# Designing a nanobody against anti-sigma B factor antagonist

Target, anti-sigma B factor antagonist: MQDLHACNLQRWGLATLSNMLEQPLTHSFTDGKSAGTTILKLVGPLTLSTMFGFQNEFRAKTPQVMIVDLSESPYMDSAGLGLLMNYYVSAESHGRKLLLAGANERITAVMQMTKVDKILKNFPAVDAAEASL

Starting nanobody (VHH): QVQLVESGGGMVQPGGSLRLSCAASGFTFNSLLLSWVRRAPGKGPEWVSYIDRLTGRIDYADSVKGRFTISRDNAKNTLYLQMNSLKPEDTALYYCARSGLTESFGLQTIWGQGTQVTVSS

This is the structural model for those sequences.
């Protein structure tokens, strides 16, 4: 495990490059076109390791409709799927909605393997999700 | 009812190794996420490693990469954490956790009681 060592300056560079090659998750909330609609934009993968920084904020947001824009999310794992499903269950119990938009083939495959695709609606884009309302 | 029991903790000198085990008992629980979490004295919980059975993803916290290895034995319904090159900062109570989707499609997580790992001279 010593083959990655270099001088202190190069070690800093290698560590920084390694962190930059790991795709982080960033998020933003914006208002949708319809009243009571919030759009959560995710950029990056939704996994156990990436969702730590926003999951409490996500759970606390309770708009009448939440649309999760996955168009810039390359993949998710079971923890990410679980976060969305737990939000869905909570929203449904209070008469609120969760919709997904822009999920790619890797994400839709994960949803299909768990049959979550029959429960969470995924639209091609945010505009399509809003039009369904 | 599923119960998780961790074992294999103990005292070890820096540079030593330990192998933690987490056995599930009770009825079968279809877990999608199998993980190790630790809590050092006076600190909050820190995830250490996980296996995602749905996607096949295995990942580690940066602080343990290259030193720790997560694995499982499906026949024994047991999760393992091989810990090599242990450091004093690895001292913590180590918990296993299993998460799966319920019939209501909510993600449920079951935790063990923890096993203590102490790394000191």
């Amino acid at each position: 495990m010593q083959d990655l060592h270099a001088c202190n300056l190069q070690r800093w560079g290698l560590a920084t490059l390694s962190n930059m090659l790991e795709q982080p998750l960033t998020h933003s909330f914006t208002d949708g076109k319809s009243a009571g609609t919030t759009i959560l934009k995710l950029v990056g993968p939704l996994t156990l390791s990436t969702m730590f920084g926003f999951q409490n904020e996500f759970r606390a947001k309770t708009p009448q409709v939440m649309i999760v824009d996955l168009s810039e999310s390359p993949y998710m794992d079971s923890a990410g799927l679980g976060l969305l499903m737990n939000y869905y269950v909570s929203a449904e119990s209070h008469g609120r909605k969760l919709l997904l938009a822009g999920a790619n083939e890797r994400i839709t495959a994960v949803m299909q393997m768990t049959k979550v695709d029959k429960i969470l609606k995924n639209f091609p884009a945010v505009d399509a999700a809003e039009a369904s309302l | 009812q599923v119960q998780l029991v961790e074992s294999g903790g103990g005292m070890v000198q820096p540079g030593g190794s330990l192998r933690l085990s987490c056995a599930a008992s009770g009825f079968t629980f279809n877990s999608l996420l199998l993980s190790w979490v630790r809590r050092a004295p006076g600190k909050g919980p820190e995830w250490v490693s996980y296996i995602d059975r749905l996607t096949g993803r295995i990942d580690y916290a940066d602080s343990v990469k290259g030193r720790f290895t997560i694995s499982r034995d499906n026949a024994k319904n047991t999760l393992y954490l091989q810990m090599n090159s242990l450091k004093p900062e690895d001292t913590a109570l180590y918990y296993c956790a299993r998460s799966g989707l319920t019939e209501s499609f909510g993600l449920q997580t079951i935790w063990g009681q923890g096993t203590q790992v102490t790394v000191s001279s």

The site on the target was largely helical. Met85, Val110, Met113, Thr114 and Ile119 offered a mostly hydrophobic surface, Gly82 left room for close packing, and Asp77, Ser78 and Asn86 supplied polar groups. Leu48 and Ser49 formed another patch.

The starting nanobody met the hydrophobic surface with Leu54 in CDR2 and Leu101 and Phe105 in CDR3. Its Tyr50, Asp52 and Leu107 combined packing with hydrogen bonds, and its framework Trp47 rested on target Ser49.

All complexes here were modeled, so the binding outcomes are predictions rather than measurements. Every substitution was in the binder, and numbering is sequential along each chain.

## 1. D52T

The first candidate, D52T in CDR2, underperformed the starting design in silico. Asp52 had packed against target Ser78 and hydrogen-bonded to its side chain and backbone, despite lying near the like charge of target Asp77. With threonine, the binder could not be placed reliably. Those hydrogen bonds may have been worth more than relief from the repulsion.

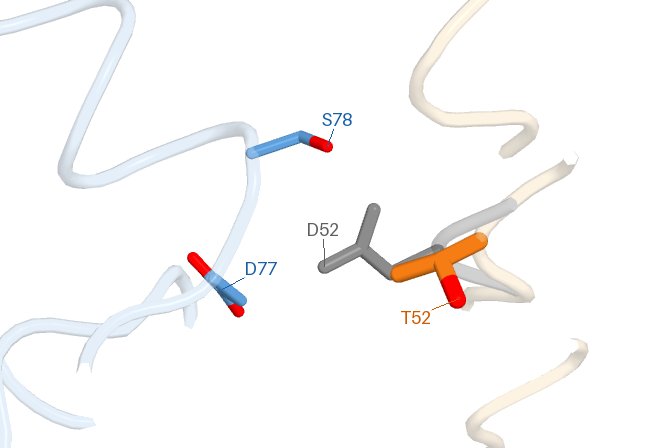
D52T is overlaid on the earlier pose near target Asp77 and Ser78, with the old side chain gray, the new one orange and target residues blue. Here and below, any dashes link polar atoms that lie close in one sampled model; a bond that most other predictions lack is treated as absent in the text.

## 2. D52Y and G106M

Predicted affinity decreased when D52Y in CDR2 was paired with G106M in CDR3. Gly106 had only grazed target Asn86 and Val89, and no dependable model showed what methionine did there. Bulky tyrosine probably could not reproduce aspartate's hydrogen bonds to target Ser78, though either substitution could have been responsible.

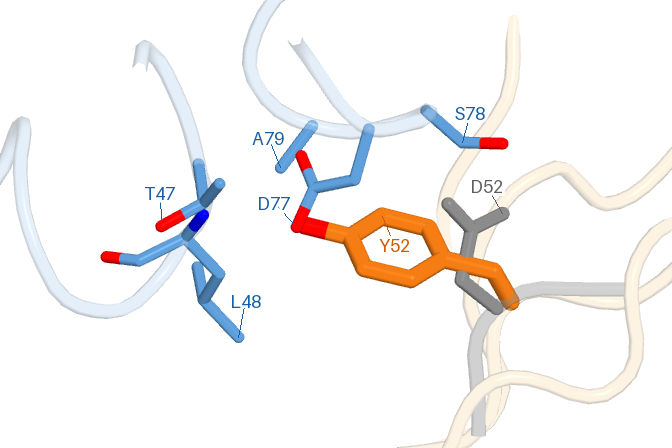
D52Y is overlaid on the earlier pose beside target Leu48, Asp77 and Ser78.

## 3. L32T and D59E

L32T in CDR1 and D59E in CDR2 were together predicted to weaken binding, so the starting design remained the current lead. Leu32 had brushed target Ser78 and Thr114, while Asp59 lay near the like charge of target Glu22. Glutamate kept that charge on a longer side chain, but the modeled complex was too uncertain to reveal a cause.

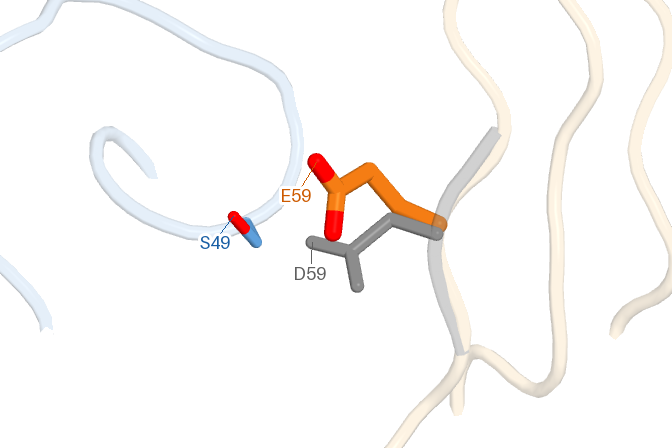
D59E is superimposed on the earlier pose near target Ser49.

## 4. R57I and L101F

The candidate with R57I in CDR2 and L101F in CDR3 outperformed the current lead in silico, and both substitutions were carried forward. Arg57 had made only glancing contacts, whereas Ile57 packed against target Tyr75. Phe101 kept leucine's contacts with target Met85 and Thr114 and added Leu81 and Gly82. The ring plausibly filled this hydrophobic patch more completely, although the gain cannot be divided between the two substitutions.

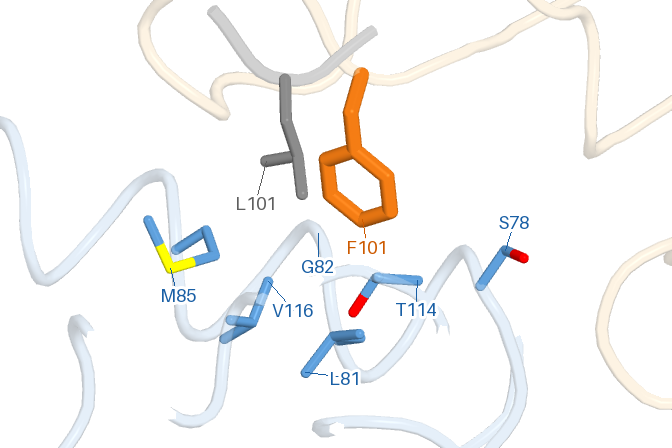
L101F is shown among target Leu81, Gly82, Met85 and Thr114.

## 5. L54T and L107H

With L54T in CDR2 and L107H in CDR3, predicted affinity decreased sharply. Leu54 had covered target Ser78, Val110, Met113 and Thr114. Leu107 had rested on target Gly82 and made a backbone hydrogen bond to Asn86. No trustworthy arrangement emerged, but making both side chains more polar probably sacrificed hydrophobic packing.

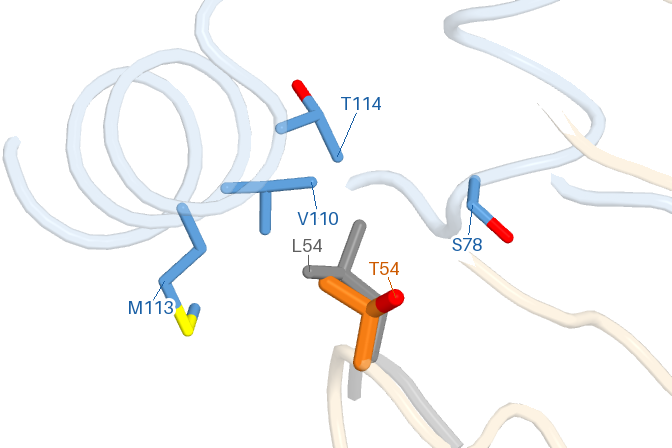
L54T appears with target Ser78, Val110, Met113 and Thr114.

## 6. F101Q

The single CDR3 substitution F101Q was predicted to weaken binding greatly. The phenyl ring had lain against target Leu81, Gly82, Met85 and Thr114, and with glutamine the binder's placement became uncertain. A polar amide was probably a poor match for this largely nonpolar patch, where burial would cost it hydrogen bonds to water.

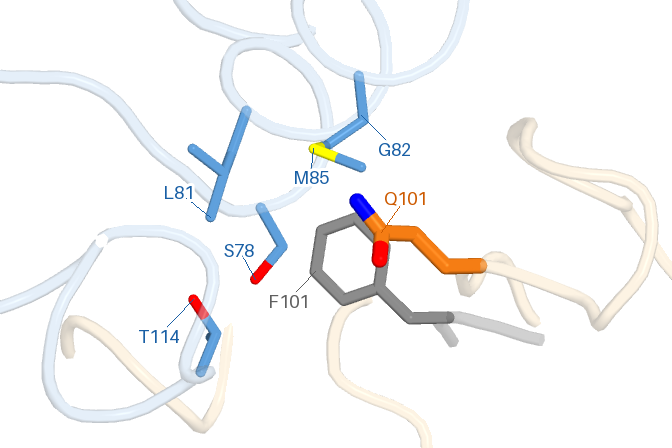
F101Q is shown against target Leu81, Gly82, Met85 and Thr114.

## 7. L33F and F105L

Combining L33F in CDR1 with F105L in CDR3 gave a candidate that underperformed by a wide margin in silico. Leu33 had skimmed target Leu48 and Ala79, while Phe105 had packed against target Met85 and Ile119. Crowding at binder position 33 and reduced packing at 105 were both plausible, but no reliable complex was available to distinguish them.

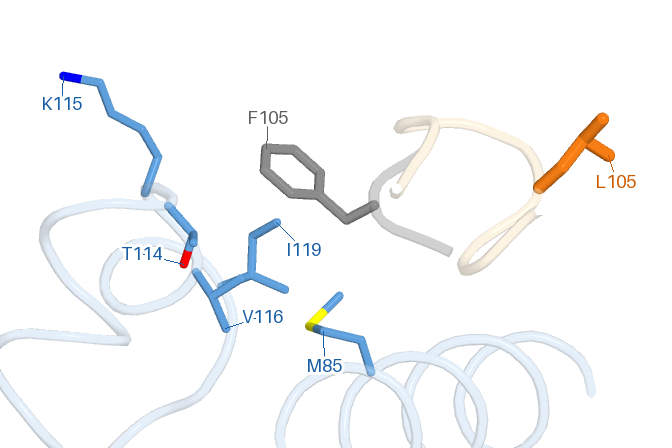
F105L is overlaid on the earlier pose near target Met85, Val116 and Ile119.

## 8. F101L and S104F

Two CDR3 substitutions, F101L and S104F, decreased predicted affinity. Leu101 retained only light contact with target Ser78, Gly82 and Thr114, and Phe104, like the serine before it, scarcely reached the target. The binder shifted, gaining contacts that included target Ala79 and Trp12 but losing packing at its own Asp52, Leu54 and Leu107. The result was consistent with a preference for an aromatic ring at position 101.

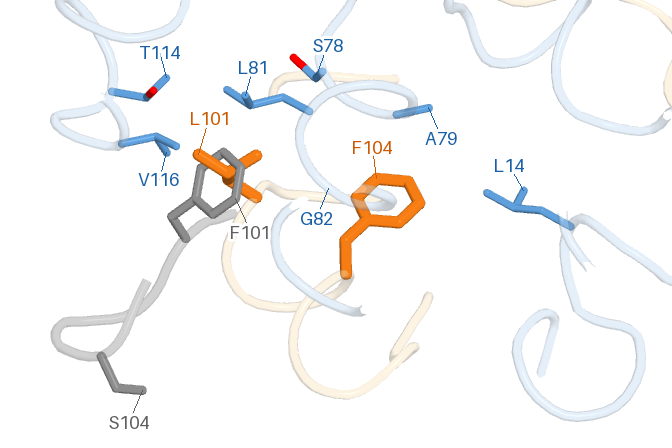
F101L and S104F are shown with target residues including Ser78, Gly82 and Thr114.

## 9. L107W

L107W in CDR3 was predicted to strengthen binding greatly, and this candidate became the current lead. Tryptophan preserved the packing on target Gly82 and the backbone hydrogen bond to Asn86, while extending over Ser78 and Ala79. As the binder shifted, its Leu33 settled against target Leu48 and Ala79, and its Phe101 reached target Val116. The small side chains on this target helix probably left room for a broad indole ring.

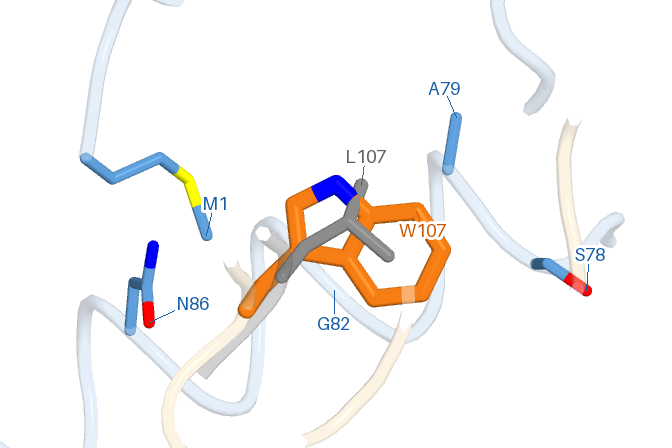
L107W appears beside target Ser78, Ala79, Gly82 and Asn86.

## 10. D52K and F101R

Predicted affinity decreased steeply with D52K in CDR2 and F101R in CDR3. The substitutions replaced both the carboxylate bonded to target Ser78 and the ring packed against target Leu81, Met85 and Val116, and no clear binding mode emerged. Any attraction between lysine and target Asp77 was presumably outweighed by lost hydrogen bonds, by arginine's charge facing a hydrophobic patch, or by both.

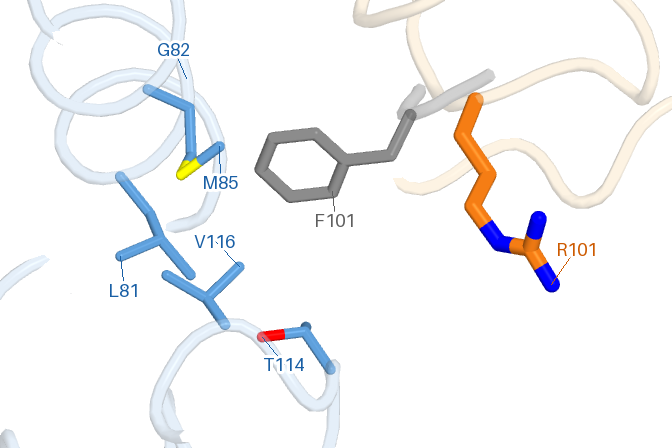
F101R is superimposed on the earlier pose among target Leu81, Met85, Thr114 and Val116.

## 11. D52H and L54Q

The CDR2 pair D52H and L54Q substantially underperformed the current lead in silico. As in every candidate that replaced Asp52, the complex could not be modeled with confidence. Histidine may have disrupted the hydrogen bonds to target Ser78, while glutamine put a polar group where leucine had met target Val110 and Met113.

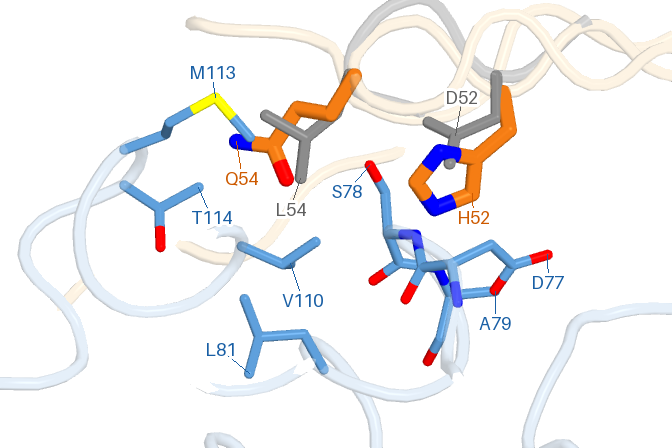
D52H and L54Q are overlaid on the earlier pose near target Asp77, Ser78, Val110 and Met113.

## 12. T102N and G106I

Predicted affinity increased with T102N and G106I in CDR3, and both were carried forward. Gly106 had only brushed target Asn86, whereas Ile106 packed against target Val89. Binder position 102 made no persistent contact before or after. The new hydrophobic contact was therefore the likelier source of the gain, though it was not tested alone. Meanwhile, binder Leu54 lost its packing on target Ser78 and Val110.

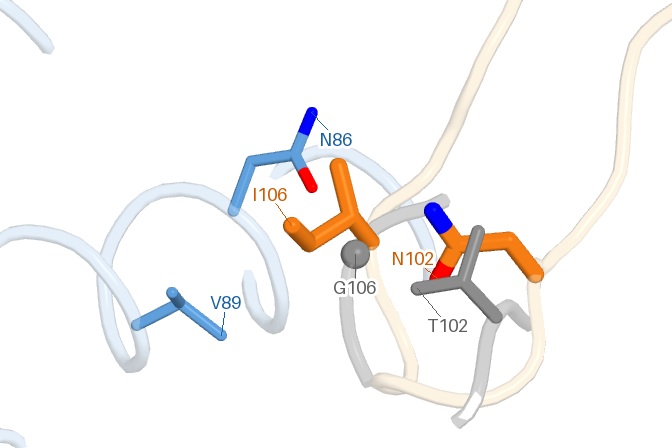
G106I and T102N are shown with target Asn86 and Val89.

## 13. L33W and I106G

L33W in CDR1 together with I106G in CDR3 was predicted to weaken binding severely. Reverting to glycine removed the side chain that had met target Val89, and tryptophan may have been too large where Leu33 fitted against target Leu48 and Ala79. The binder's position was poorly defined, leaving both explanations tentative.

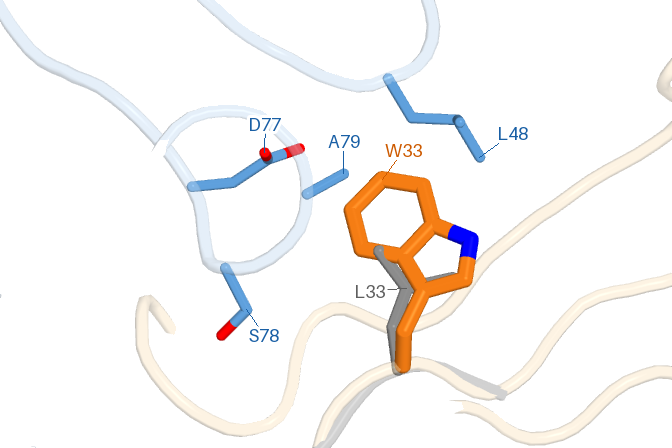
L33W is overlaid on the earlier pose beside target Leu48, Asp77, Ser78 and Ala79.

## 14. I57W and F105L

A candidate carrying I57W in CDR2 and F105L in CDR3 underperformed in silico. Trp57 kept the contact with target Tyr75 and added Asp77. However, Phe105 had packed against target Met85, Lys115, Val116 and Ile119, a surface that leucine only skimmed. Other contacts were both gained and lost, but losing the ring was a plausible cause, in keeping with candidate 7.

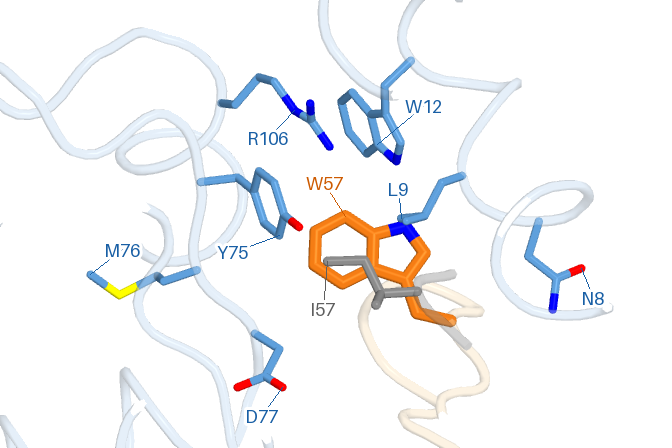
I57W appears with target residues including Tyr75, Met76 and Asp77.

## 15. Y50S and L54W

Y50S and L54W, both in CDR2, produced a large decrease in predicted affinity. Tyr50 had packed against target Leu48 and hydrogen-bonded to Asp77, whereas the short serine lost that bond and hardly reached Leu48. Trp54 kept contact with target Met113 but not Thr114. The binder also shifted, losing packing at its Leu33 and Asp52, which suggested that the disruption spread beyond the substituted positions.

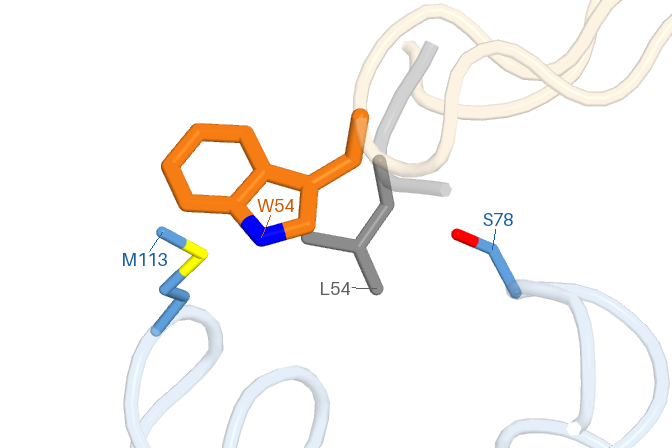
L54W is shown near target Ser78 and Met113, with the old binder laid onto the new pose.

## 16. T55W and I57L

The CDR2 substitutions T55W and I57L were predicted to weaken binding considerably. Where Thr55 had made only faint contact, Trp55 packed against target Tyr75, Asp77 and Val110 and hydrogen-bonded to Tyr75 and the Met76 backbone. Leu57 retained target Tyr75 and added Leu21. These richer contacts did not explain the outcome.

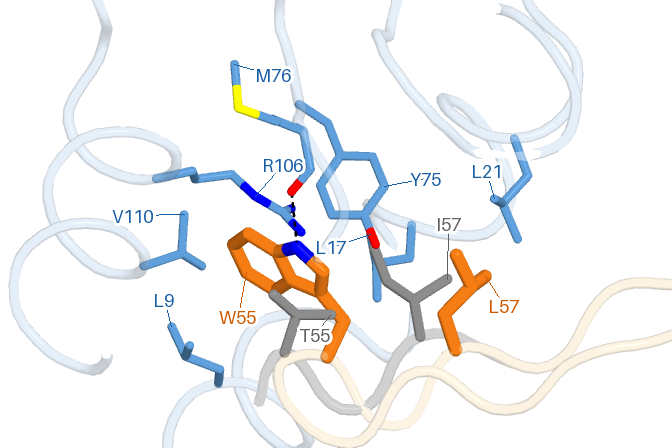
T55W and I57L are shown near target Leu21, Tyr75, Met76 and Val110.

## 17. S104L

S104L in CDR3 left predicted affinity essentially unchanged and was not carried forward. Neither serine nor leucine made lasting contact with the target, so the added hydrophobic surface apparently had nothing to pack against.

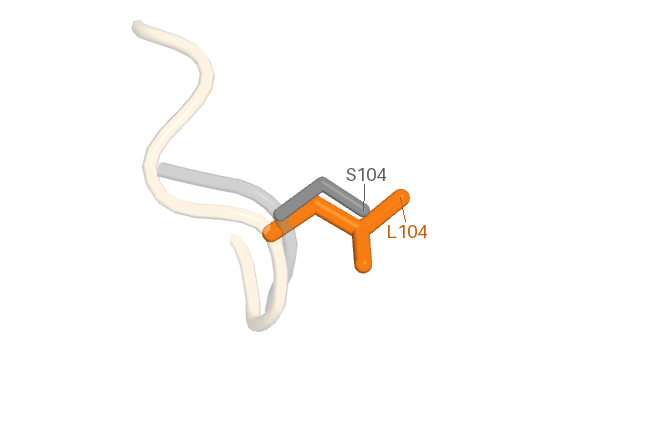
S104L is shown with no target residue close enough to be drawn.

## 18. Y50V and I57T

With Y50V and I57T in CDR2, the candidate heavily underperformed the current lead in silico. Val50 lost the hydrogen bond to target Asp77 and only grazed Leu48, while Thr57 no longer held target Tyr75. The binder shifted, and its Trp47 and Asp59 lost their contacts with target Ser49. Together with candidate 15, this suggested that tyrosine's reach and hydroxyl group mattered, although Tyr50 was never changed alone.

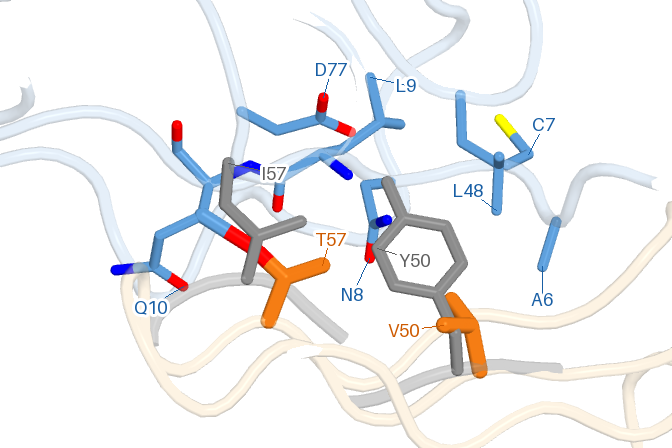
Y50V and I57T appear with target residues including Leu48 and Asp77.

## What the predictions favored

The best design overall was candidate 12: QVQLVESGGGMVQPGGSLRLSCAASGFTFNSLLLSWVRRAPGKGPEWVSYIDRLTGIIDYADSVKGRFTISRDNAKNTLYLQMNSLKPEDTALYYCARSGFNESFIWQTIWGQGTQVTVSS

It carried R57I, L101F, T102N, G106I and L107W, and it far outperformed the starting nanobody in silico, with a confidently modeled interface.

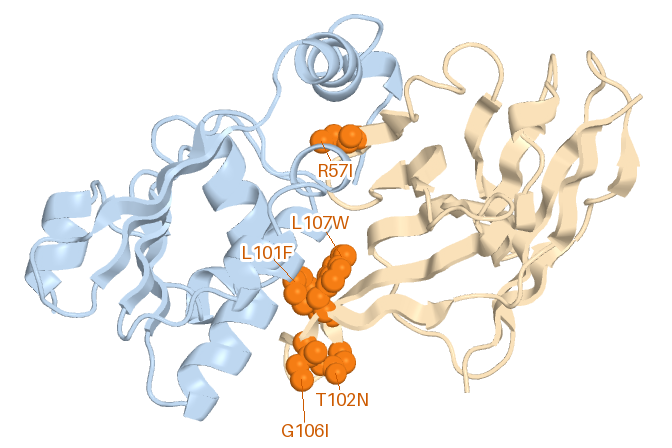
The final complex shows the target in pale blue and the binder in pale orange, with side chains that differ from the start as orange spheres.

The predictions favored an aromatic CDR3 against the target's helices. The clearest evidence came from single substitutions, which supported Trp107 over target Ser78, Ala79 and Gly82, and Phe101 on the patch around target Leu81, Met85 and Thr114. Paired substitutions suggested keeping Phe105 against target Met85 and Ile119, and placing isoleucines at binder positions 106 and 57 to meet target Val89 and Tyr75, respectively.

In CDR2, the favored designs kept Asp52 for hydrogen bonds to target Ser78, despite the nearby negative charge, and Tyr50 to span target Leu48 and Asp77. They also kept medium-sized hydrophobic leucines at binder positions 33 and 54. Binder positions 102 and 104 offered little direct contact.

The predictions argued against replacing Asp52 or putting a polar or charged side chain at 101. More tentatively, they disfavored smaller residues at 50 and 105, polar ones at 54 and 107, and bulky aromatics at 33, 54 and 55.